Q: The target is an SH3 domain-containing protein from Sphingomonadales, possibly just one domain of it.

Target sequence: MTAPPQSFMLCGPTAKKAHATLPARGDLAHIGLAGIIFAPYYAIPMPHRARKGSTISVAADPEAAACGQLAASDVFDVLDIAGDWAWGGTPCGQTGYVPAALLEPLS

Starting nanobody sequence: QVQLVESGGGLVQVGGSLRLSCVVSGSTFSYSMIGWYRQAPGKRREMVADIFANYPPDYAGSVKGRFTISRDNAKKTSYLQMNNVKPEDTGVYYCRLDTRGSYWGQGTQVTVSS

Structure prediction before any mutation:
């Protein structure tokens, strides 16, 4: 089997997964996790579209390690925006930080 | 309060050159997207070029090779160098800053005369 030229995780509107794929961090979790895990706050995702390709980072820091990839026009569901960074996840469960400047709201 | 002020517009002959400037105040600048858009009469505003932080810039196909976007973070200024201008480059040029939100300048007119 030849290695494909891409190693990206497949994402699509039907890639719905168990609640373990919804974004959560110490202070904030996706509203779908209410009643399942404890968090001080829950948020309804705000869909955004990437204006350019970007890494998804483990922290709100330009030098943070990448934990995912976001192609131009991909959807990123935003749960929090603070400073220059948006935190959230992709529909298929990649979670992390993306520069807010690279996202535009879908609605 | 964020303000963007474009300057450098005017009349330019076909094949000539012009440099536009956009000075940003009231916002962080270095980790942002700054871009140039243009609108000809009766047409939709279209992207010309943009640049995020210190990453390579992107250009509309119609201006690639002729226009160059740059930024000076110390002066909070973006430049659009327009070379070999064509009549279809005529329009109002707007700068746009994207941080947490989007901000627009008031525009500067560029008119390419034949």
């Amino acid at each position: 089997m030849t290695a494909p030229p891409q190693s990206f995780m497949l994402c699509g509107p039907t890639a719905k997964k168990a609640h373990a794929t919804l974004p959560a961090r110490g202070d904030l979790a996706h509203i779908g996790l209410a009643g399942i895990i404890f968090a001080p706050y829950y948020a309804i995702p705000m869909p955004h579209r990437a204006r350019k390709g970007s890494t998804i980072s483990v922290a709100a820091d330009p030098e943070a390690a990448a934990c995912g990839q976001l192609a131009a026009s991909d959807v990123f569901d935003v749960l929090d925006i603070a400073g220059d960074w948006a935190w959230g996840g992709t529909p298929c469960g990649q979670t992390g930080y993306v520069p807010a400047a690279l996202l535009e709201p879908l609605s | 309060q964020v303000q963007l002020v474009e300057s450098g517009g005017g009349l330019v002959q076909v094949g000539g050159s012009l440099r536009l400037s956009c000075v940003v105040s009231g916002s962080t600048f270095s980790y942002s997207m700054i871009g140039w858009y243009r609108q000809a009469p009766g047409k939709r505003r279209e992207m010309v070029a943009d640049i995020f932080a210190n990453y390579p810039p992107d250009y509309a196909g119609s201006v690639k090779g002729r226009f160059t976007i740059s930024r000076d973070n110390a002066k909070k200024t973006s430049y659009l160098q327009m070379n070999n201008v064509k009549p279809e480059d005529t329009g109002v040029y707007y700068c746009r800053l994207d941080t947490r939100g989007s901000y627009w300048g008031q525009g500067t007119q560029v008119t390419v005369s034949s």

A: All structures and binding effects here are computed predictions, not laboratory measurements.

Q: Numbering each chain sequentially, take Y31N/D58Q/R96D/D98L. The binder's Tyr31 lies against the target's Pro62, Asp84, Trp85 and Pro99. Its Asp58 and Asp98 form salt bridges with target Lys52 and Arg51, respectively. Asp98 also meets target Ala101, and binder Arg96 sits near the like-charged Arg51. What do these mutations do to binding?

A: They are predicted to impair it, and the variant has no reliable placement. Losing a ring and the salt bridges may outweigh any relief of charge repulsion, but the effects cannot be separated.

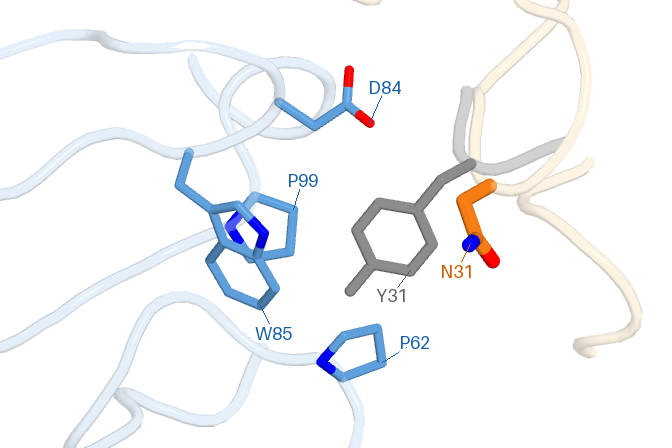
Y31N laid onto the earlier pose near Pro62, Asp84, Trp85 and Pro99, with the old side chain gray, the new one orange and target residues blue. The close-ups each come from a single predicted structure, whose polar contacts are dashed; the description keeps to bonds found in a majority of the models.

Q: The binder's Asp50, in CDR2, also pairs with target Lys52. Does the D50S variant lose affinity?

A: Yes, predicted affinity falls, and the binding geometry becomes uncertain. Serine is short and neutral, so it probably cannot replace a carboxylate beside the lysine.

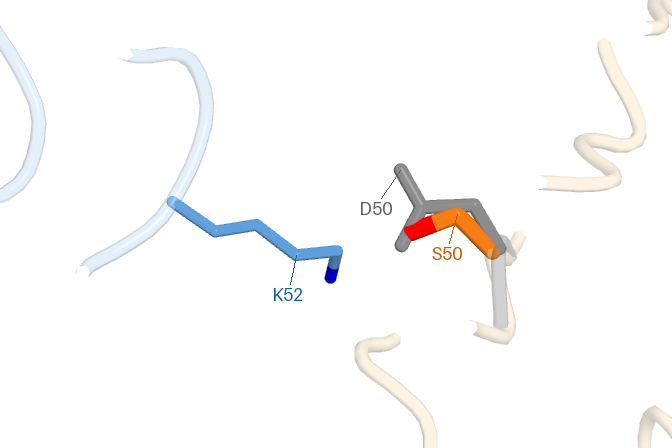
D50S superimposed on the earlier pose, beside target Lys52.

Q: The binder's Phe52, in CDR2, rests against target Pro99, Ala101 and Leu102. What's the verdict on F52L?

A: Unfavorable: weaker predicted binding, with no dependable arrangement of the complex. Leucine is still hydrophobic, but may cover this nonpolar patch less well than a flat ring. The starting sequence remains the working design.

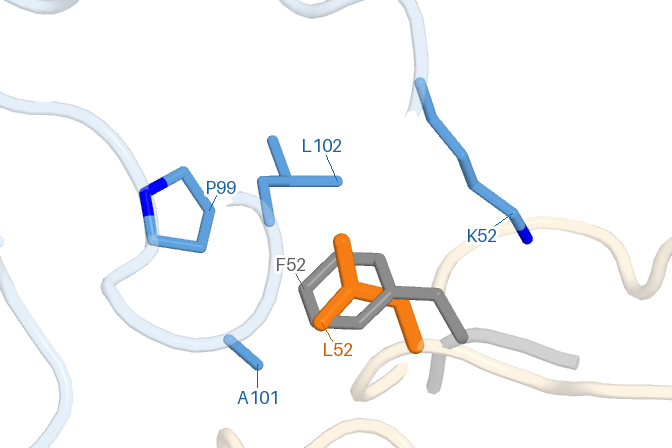
F52L with target Lys52, Pro99, Ala101 and Leu102.

Q: The binder's Met33 touches target Arg51 and Lys52. In CDR3, Asp98 pairs with Arg51, Thr99 makes a backbone-to-backbone hydrogen bond with target Ala101, and Arg100 meets target Ile81 and Gly83. Explain what M33Y/D98L/T99D/R100G does.

A: It impairs modelled binding, and the new contacts are uncertain. Glycine removes a side chain and could loosen CDR3, while tyrosine could crowd the interface, but no single mutation can be blamed.

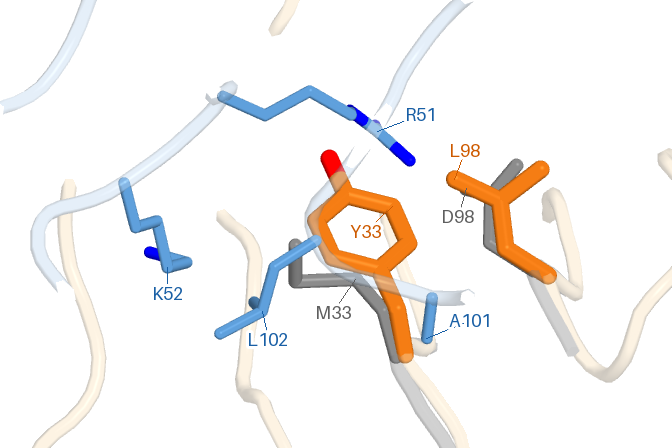
M33Y and D98L laid onto the earlier pose near target Arg51, Lys52, Ala101 and Leu102.

Q: D98F replaces the binder aspartate that pairs with target Arg51 and touches Ala101. Does it lose affinity?

A: No, it gains predicted affinity and becomes the working design. Phe98 lies against both Arg51 and Ala101. An aromatic face can stack with arginine while covering alanine's methyl group, which may be worth more here than the salt bridge.

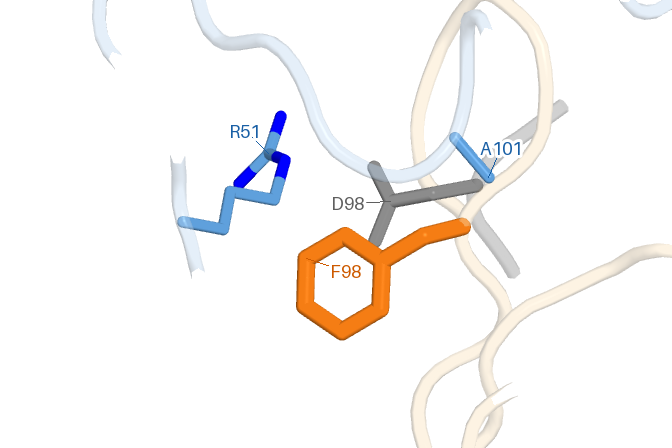
D98F with target Arg51 and Ala101.

Q: What's the verdict on F52W, which enlarges the binder ring facing target Pro99, Ala101 and Leu102?

A: Unfavorable: far weaker predicted binding, with no trustworthy pose. Tryptophan may be too bulky. Since leucine also falls short, the site seems to suit phenylalanine's particular size and shape.

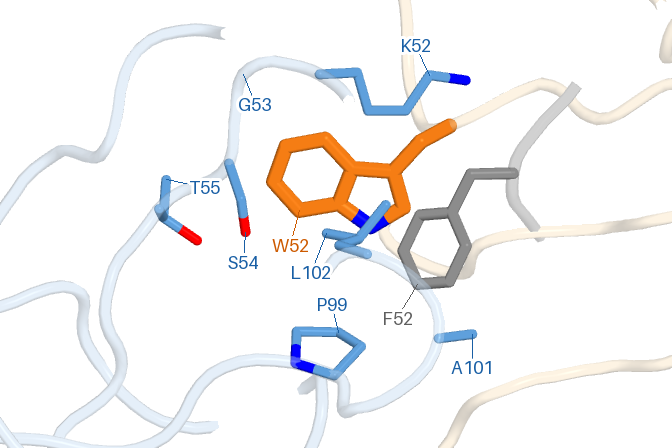
F52W among target Lys52, Gly53, Ser54, Thr55, Pro99, Ala101 and Leu102.

Q: The working design's Phe98 contacts target Arg51 and Ala101. Explain what F98L does to binding.

A: It is expected to impair binding, and the model cannot place the variant with confidence. Leucine keeps the nonpolar character but offers arginine no aromatic face, suggesting that hydrophobicity alone does not match the ring.

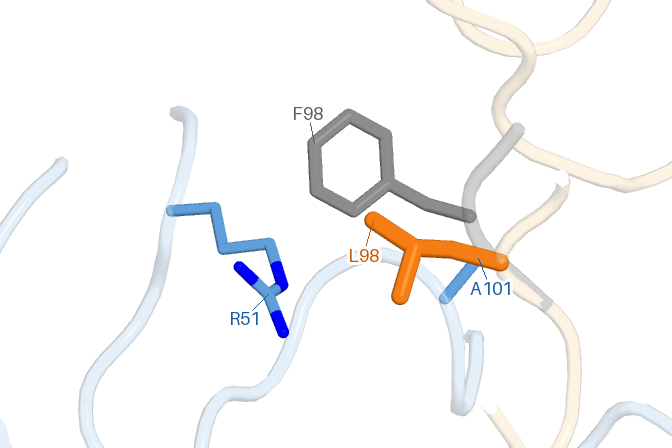
F98L beside target Arg51 and Ala101.

Q: F98Q puts an amide in place of that ring against target Arg51 and Ala101. Is affinity lost?

A: Yes, the predicted loss is large, and the docking is uncertain. Flexible, polar glutamine plausibly supplies neither the ring's broad surface nor the original aspartate's charge. Phe98 stays.

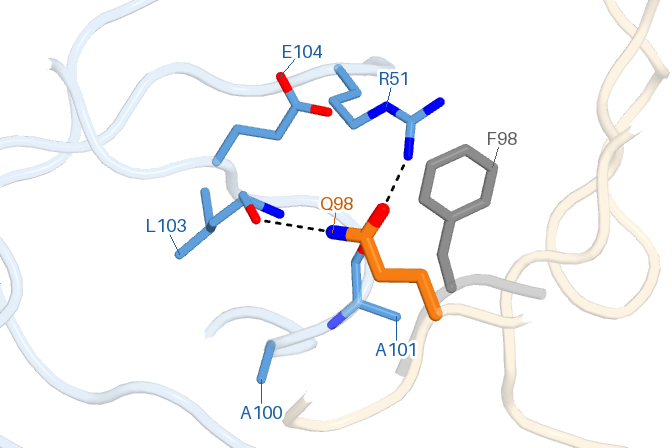
F98Q with target Arg51, Ala100, Ala101, Leu103 and Glu104.

Q: In the binder, Thr28 grazes target Asp84 and Ser32 grazes Ala101. Met33 meets target Arg51 and Lys52, and Thr99 bonds to Ala101 through the backbone. What's the verdict on T28D/S32G/M33F/T99V?

A: Unfavorable: much weaker computed binding, without a settled pose. Asp28 might repel the target's Asp84, and Phe33 might be too bulky. Valine keeps the backbone groups needed for the hydrogen bond, though it could shift the loop. The individual effects remain unresolved.

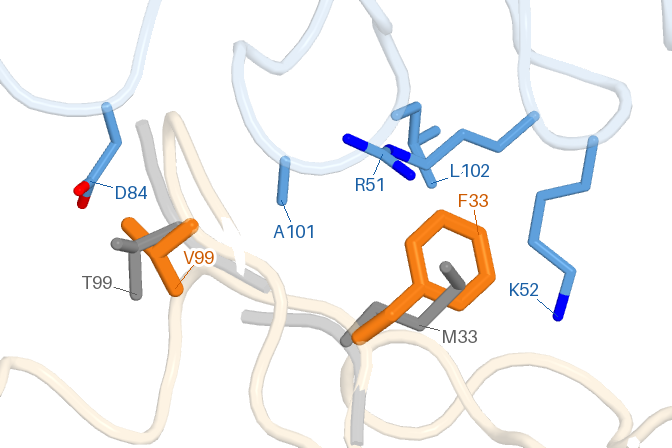
M33F and T99V overlaid on the earlier pose near target Arg51, Lys52, Asp84, Ala101 and Leu102.

Q: The binder's Tyr31, in CDR1, spans target Pro62, Asp84, Trp85 and Pro99. Explain what Y31L does.

A: It enhances predicted binding and joins the working design. Leu31 keeps contact with Asp84 and Trp85. Elsewhere, binder Thr28 gains a hydrogen bond to Asp84, binder Phe52 reaches target Lys52, and binder Arg96 no longer sits close to the positive Arg51. The smaller side chain may let the whole nanobody settle more comfortably.

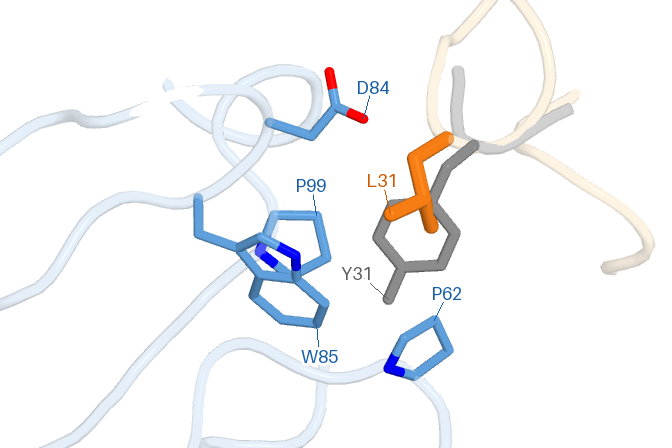
Y31L with target Pro62, Asp84, Trp85 and Pro99.

Q: Also in CDR1, Met33 leans on target Arg51 and Lys52. Does the M33L variant lose affinity?

A: No, modelled affinity rises, and the mutation is carried forward. Leu33 retains those contacts and adds target Leu102, in a short helix. Its branched, less flexible side chain probably fits well between that leucine and the nonpolar stems of the basic residues.

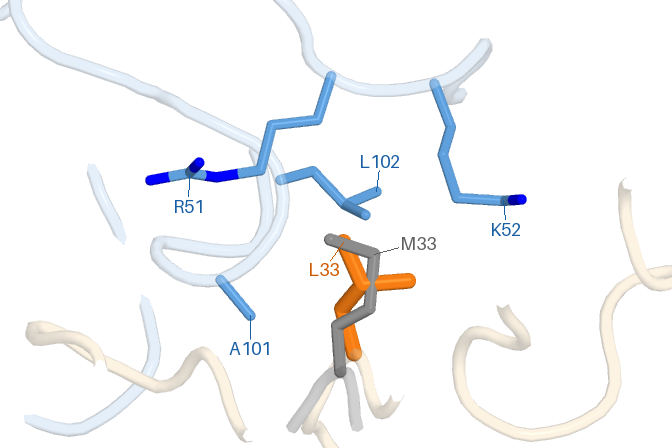
M33L with target Arg51, Lys52, Ala101 and Leu102.

Q: The binder's Ser30 makes no consistent contact with the target. What's the verdict on S30K?

A: Indifferent: no real change in predicted binding. Lys30 finds no lasting partner either, so it probably faces solvent. The working design keeps serine.

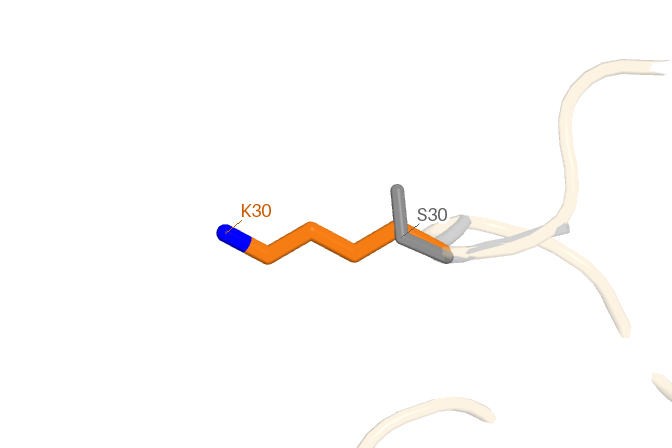
S30K, with no target residue near enough to be drawn.

Q: The binder's Leu33 touches target Arg51, Lys52 and Leu102. Explain what L33R does to binding.

A: It severely impairs predicted binding, leaving no credible pose. Arginine would bring a long, positive side chain next to the positive Arg51 and Lys52, so repulsion and a poorer nonpolar fit are likely reasons.

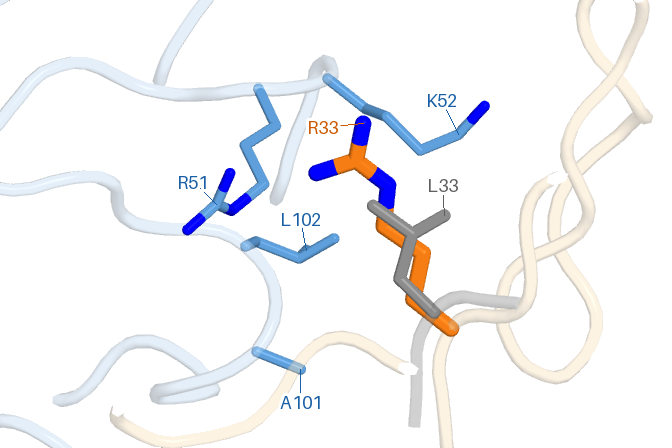
L33R laid onto the earlier pose near target Arg51, Lys52, Ala101 and Leu102.

Q: Consider L31Y/F52L/Y55L/T99I. The binder's Leu31 meets target Asp84 and Trp85, and its Phe52 meets Lys52, Pro99, Ala101 and Leu102. Its Tyr55 skims target Gly53 and Thr55, and its Thr99 holds the backbone bond to Ala101. Is affinity lost?

A: Yes, computed affinity drops sharply, and the contacts cannot be read reliably. The variant undoes the helpful Y31L and repeats F52L, which is unfavorable alone. Both probably contribute, leaving the roles of Y55L and T99I unknown.

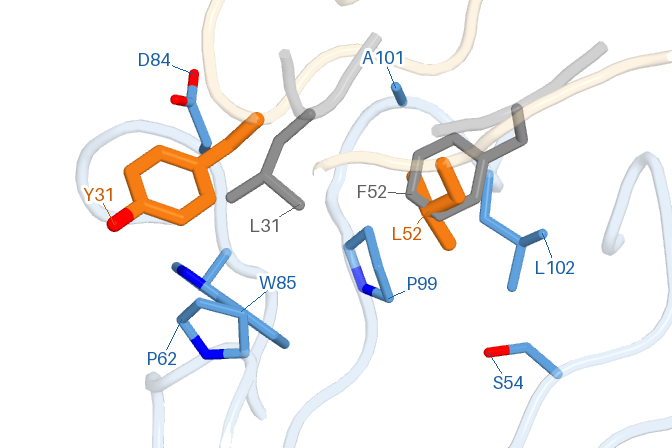
F52L and L31Y with target Ser54, Pro62, Asp84, Trp85, Pro99, Ala101 and Leu102.

Q: The binder's Ser32 brushes target Ala101, Asn54 has no regular partner, Tyr55 skims target Gly53 and Thr55, and Asp58 pairs with target Lys52. What's the verdict on S32A/N54G/Y55I/D58E?

A: Favorable: stronger predicted binding, so all four enter the working design. Ile55 now rests against Lys52 and Glu58 preserves the salt bridge. Ala32 still only brushes Ala101, and Gly54 has no stable contact. Meanwhile, binder Leu33 loses touch with Arg51 and Lys52, and binder Phe52 with Lys52. Isoleucine may cover the lysine's stem while glutamate holds its charged tip, but the gain cannot be assigned to any one mutation.

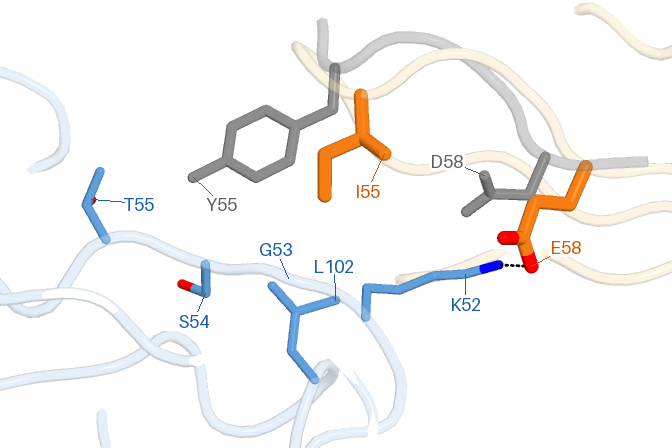
Y55I and D58E with target Lys52, Gly53, Ser54, Thr55 and Leu102.

Q: F98Y adds a hydroxyl to the binder ring that lies against target Arg51 and Ala101. Explain what it does.

A: It leaves predicted binding essentially unchanged. Tyr98 makes the same contacts, suggesting that the ring matters and the hydroxyl adds little. The working design keeps Phe98.

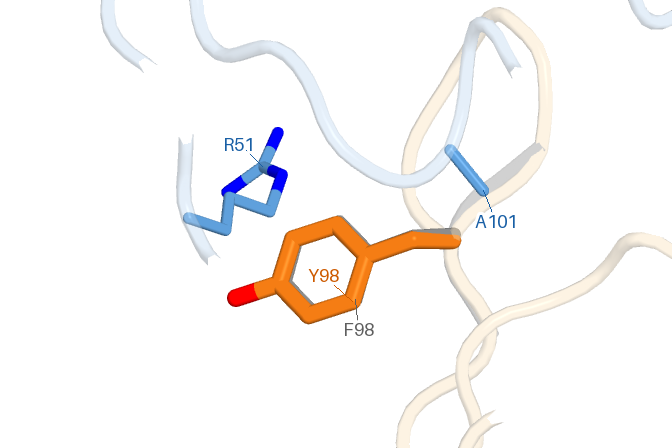
F98Y with target Arg51 and Ala101.

Q: Which design comes out best overall?

A: The one carrying Y31L/S32A/M33L/N54G/Y55I/D58E/D98F. It is predicted to bind far better than the start, although confidence in its modelled interface is only moderate.

Final sequence: QVQLVESGGGLVQVGGSLRLSCVVSGSTFSLALIGWYRQAPGKRREMVADIFAGIPPEYAGSVKGRFTISRDNAKKTSYLQMNNVKPEDTGVYYCRLFTRGSYWGQGTQVTVSS

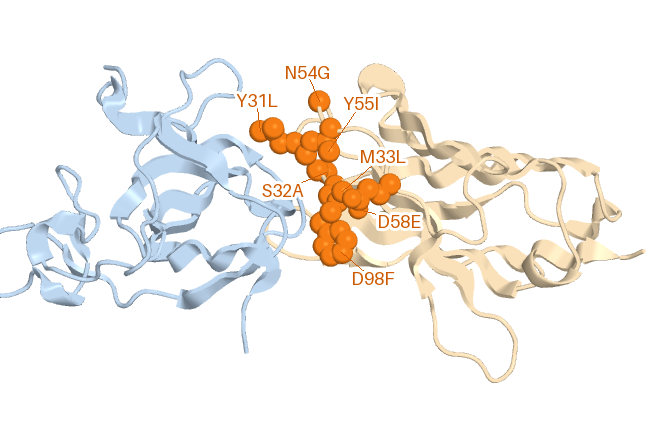
The final complex, with the target pale blue, the binder pale orange and side chains that differ from the start as orange spheres.

Q: What does this target want from a binder?

A: The predictions favor different treatment for its neighboring basic loop residues. Target Arg51 suits an aromatic ring at binder position 98, either phenylalanine or tyrosine, which also covers Ala101. Target Lys52 sits between the acidic binder residues Asp50 and Glu58, with Ile55 alongside. Of these three, only Asp50 has separate support from a single mutation.

On the nonpolar surfaces, the predictions favor fit over bulk: phenylalanine at binder 52 against target Pro99 and Leu102, and leucine at binder 31 against target Pro62, Asp84 and Trp85. Leucine is also preferred at binder 33, though its contacts shift as its neighbors change. The binder's Thr28 hydrogen-bonds to Asp84, its Thr99 backbone bonds to Ala101, and its Arg100 touches target Ile81, but none of these is tested alone.

The predictions argue against arginine at binder 33, serine in place of the acid at 50, leucine or tryptophan at 52, and giving up the ring at 98, especially for glutamine.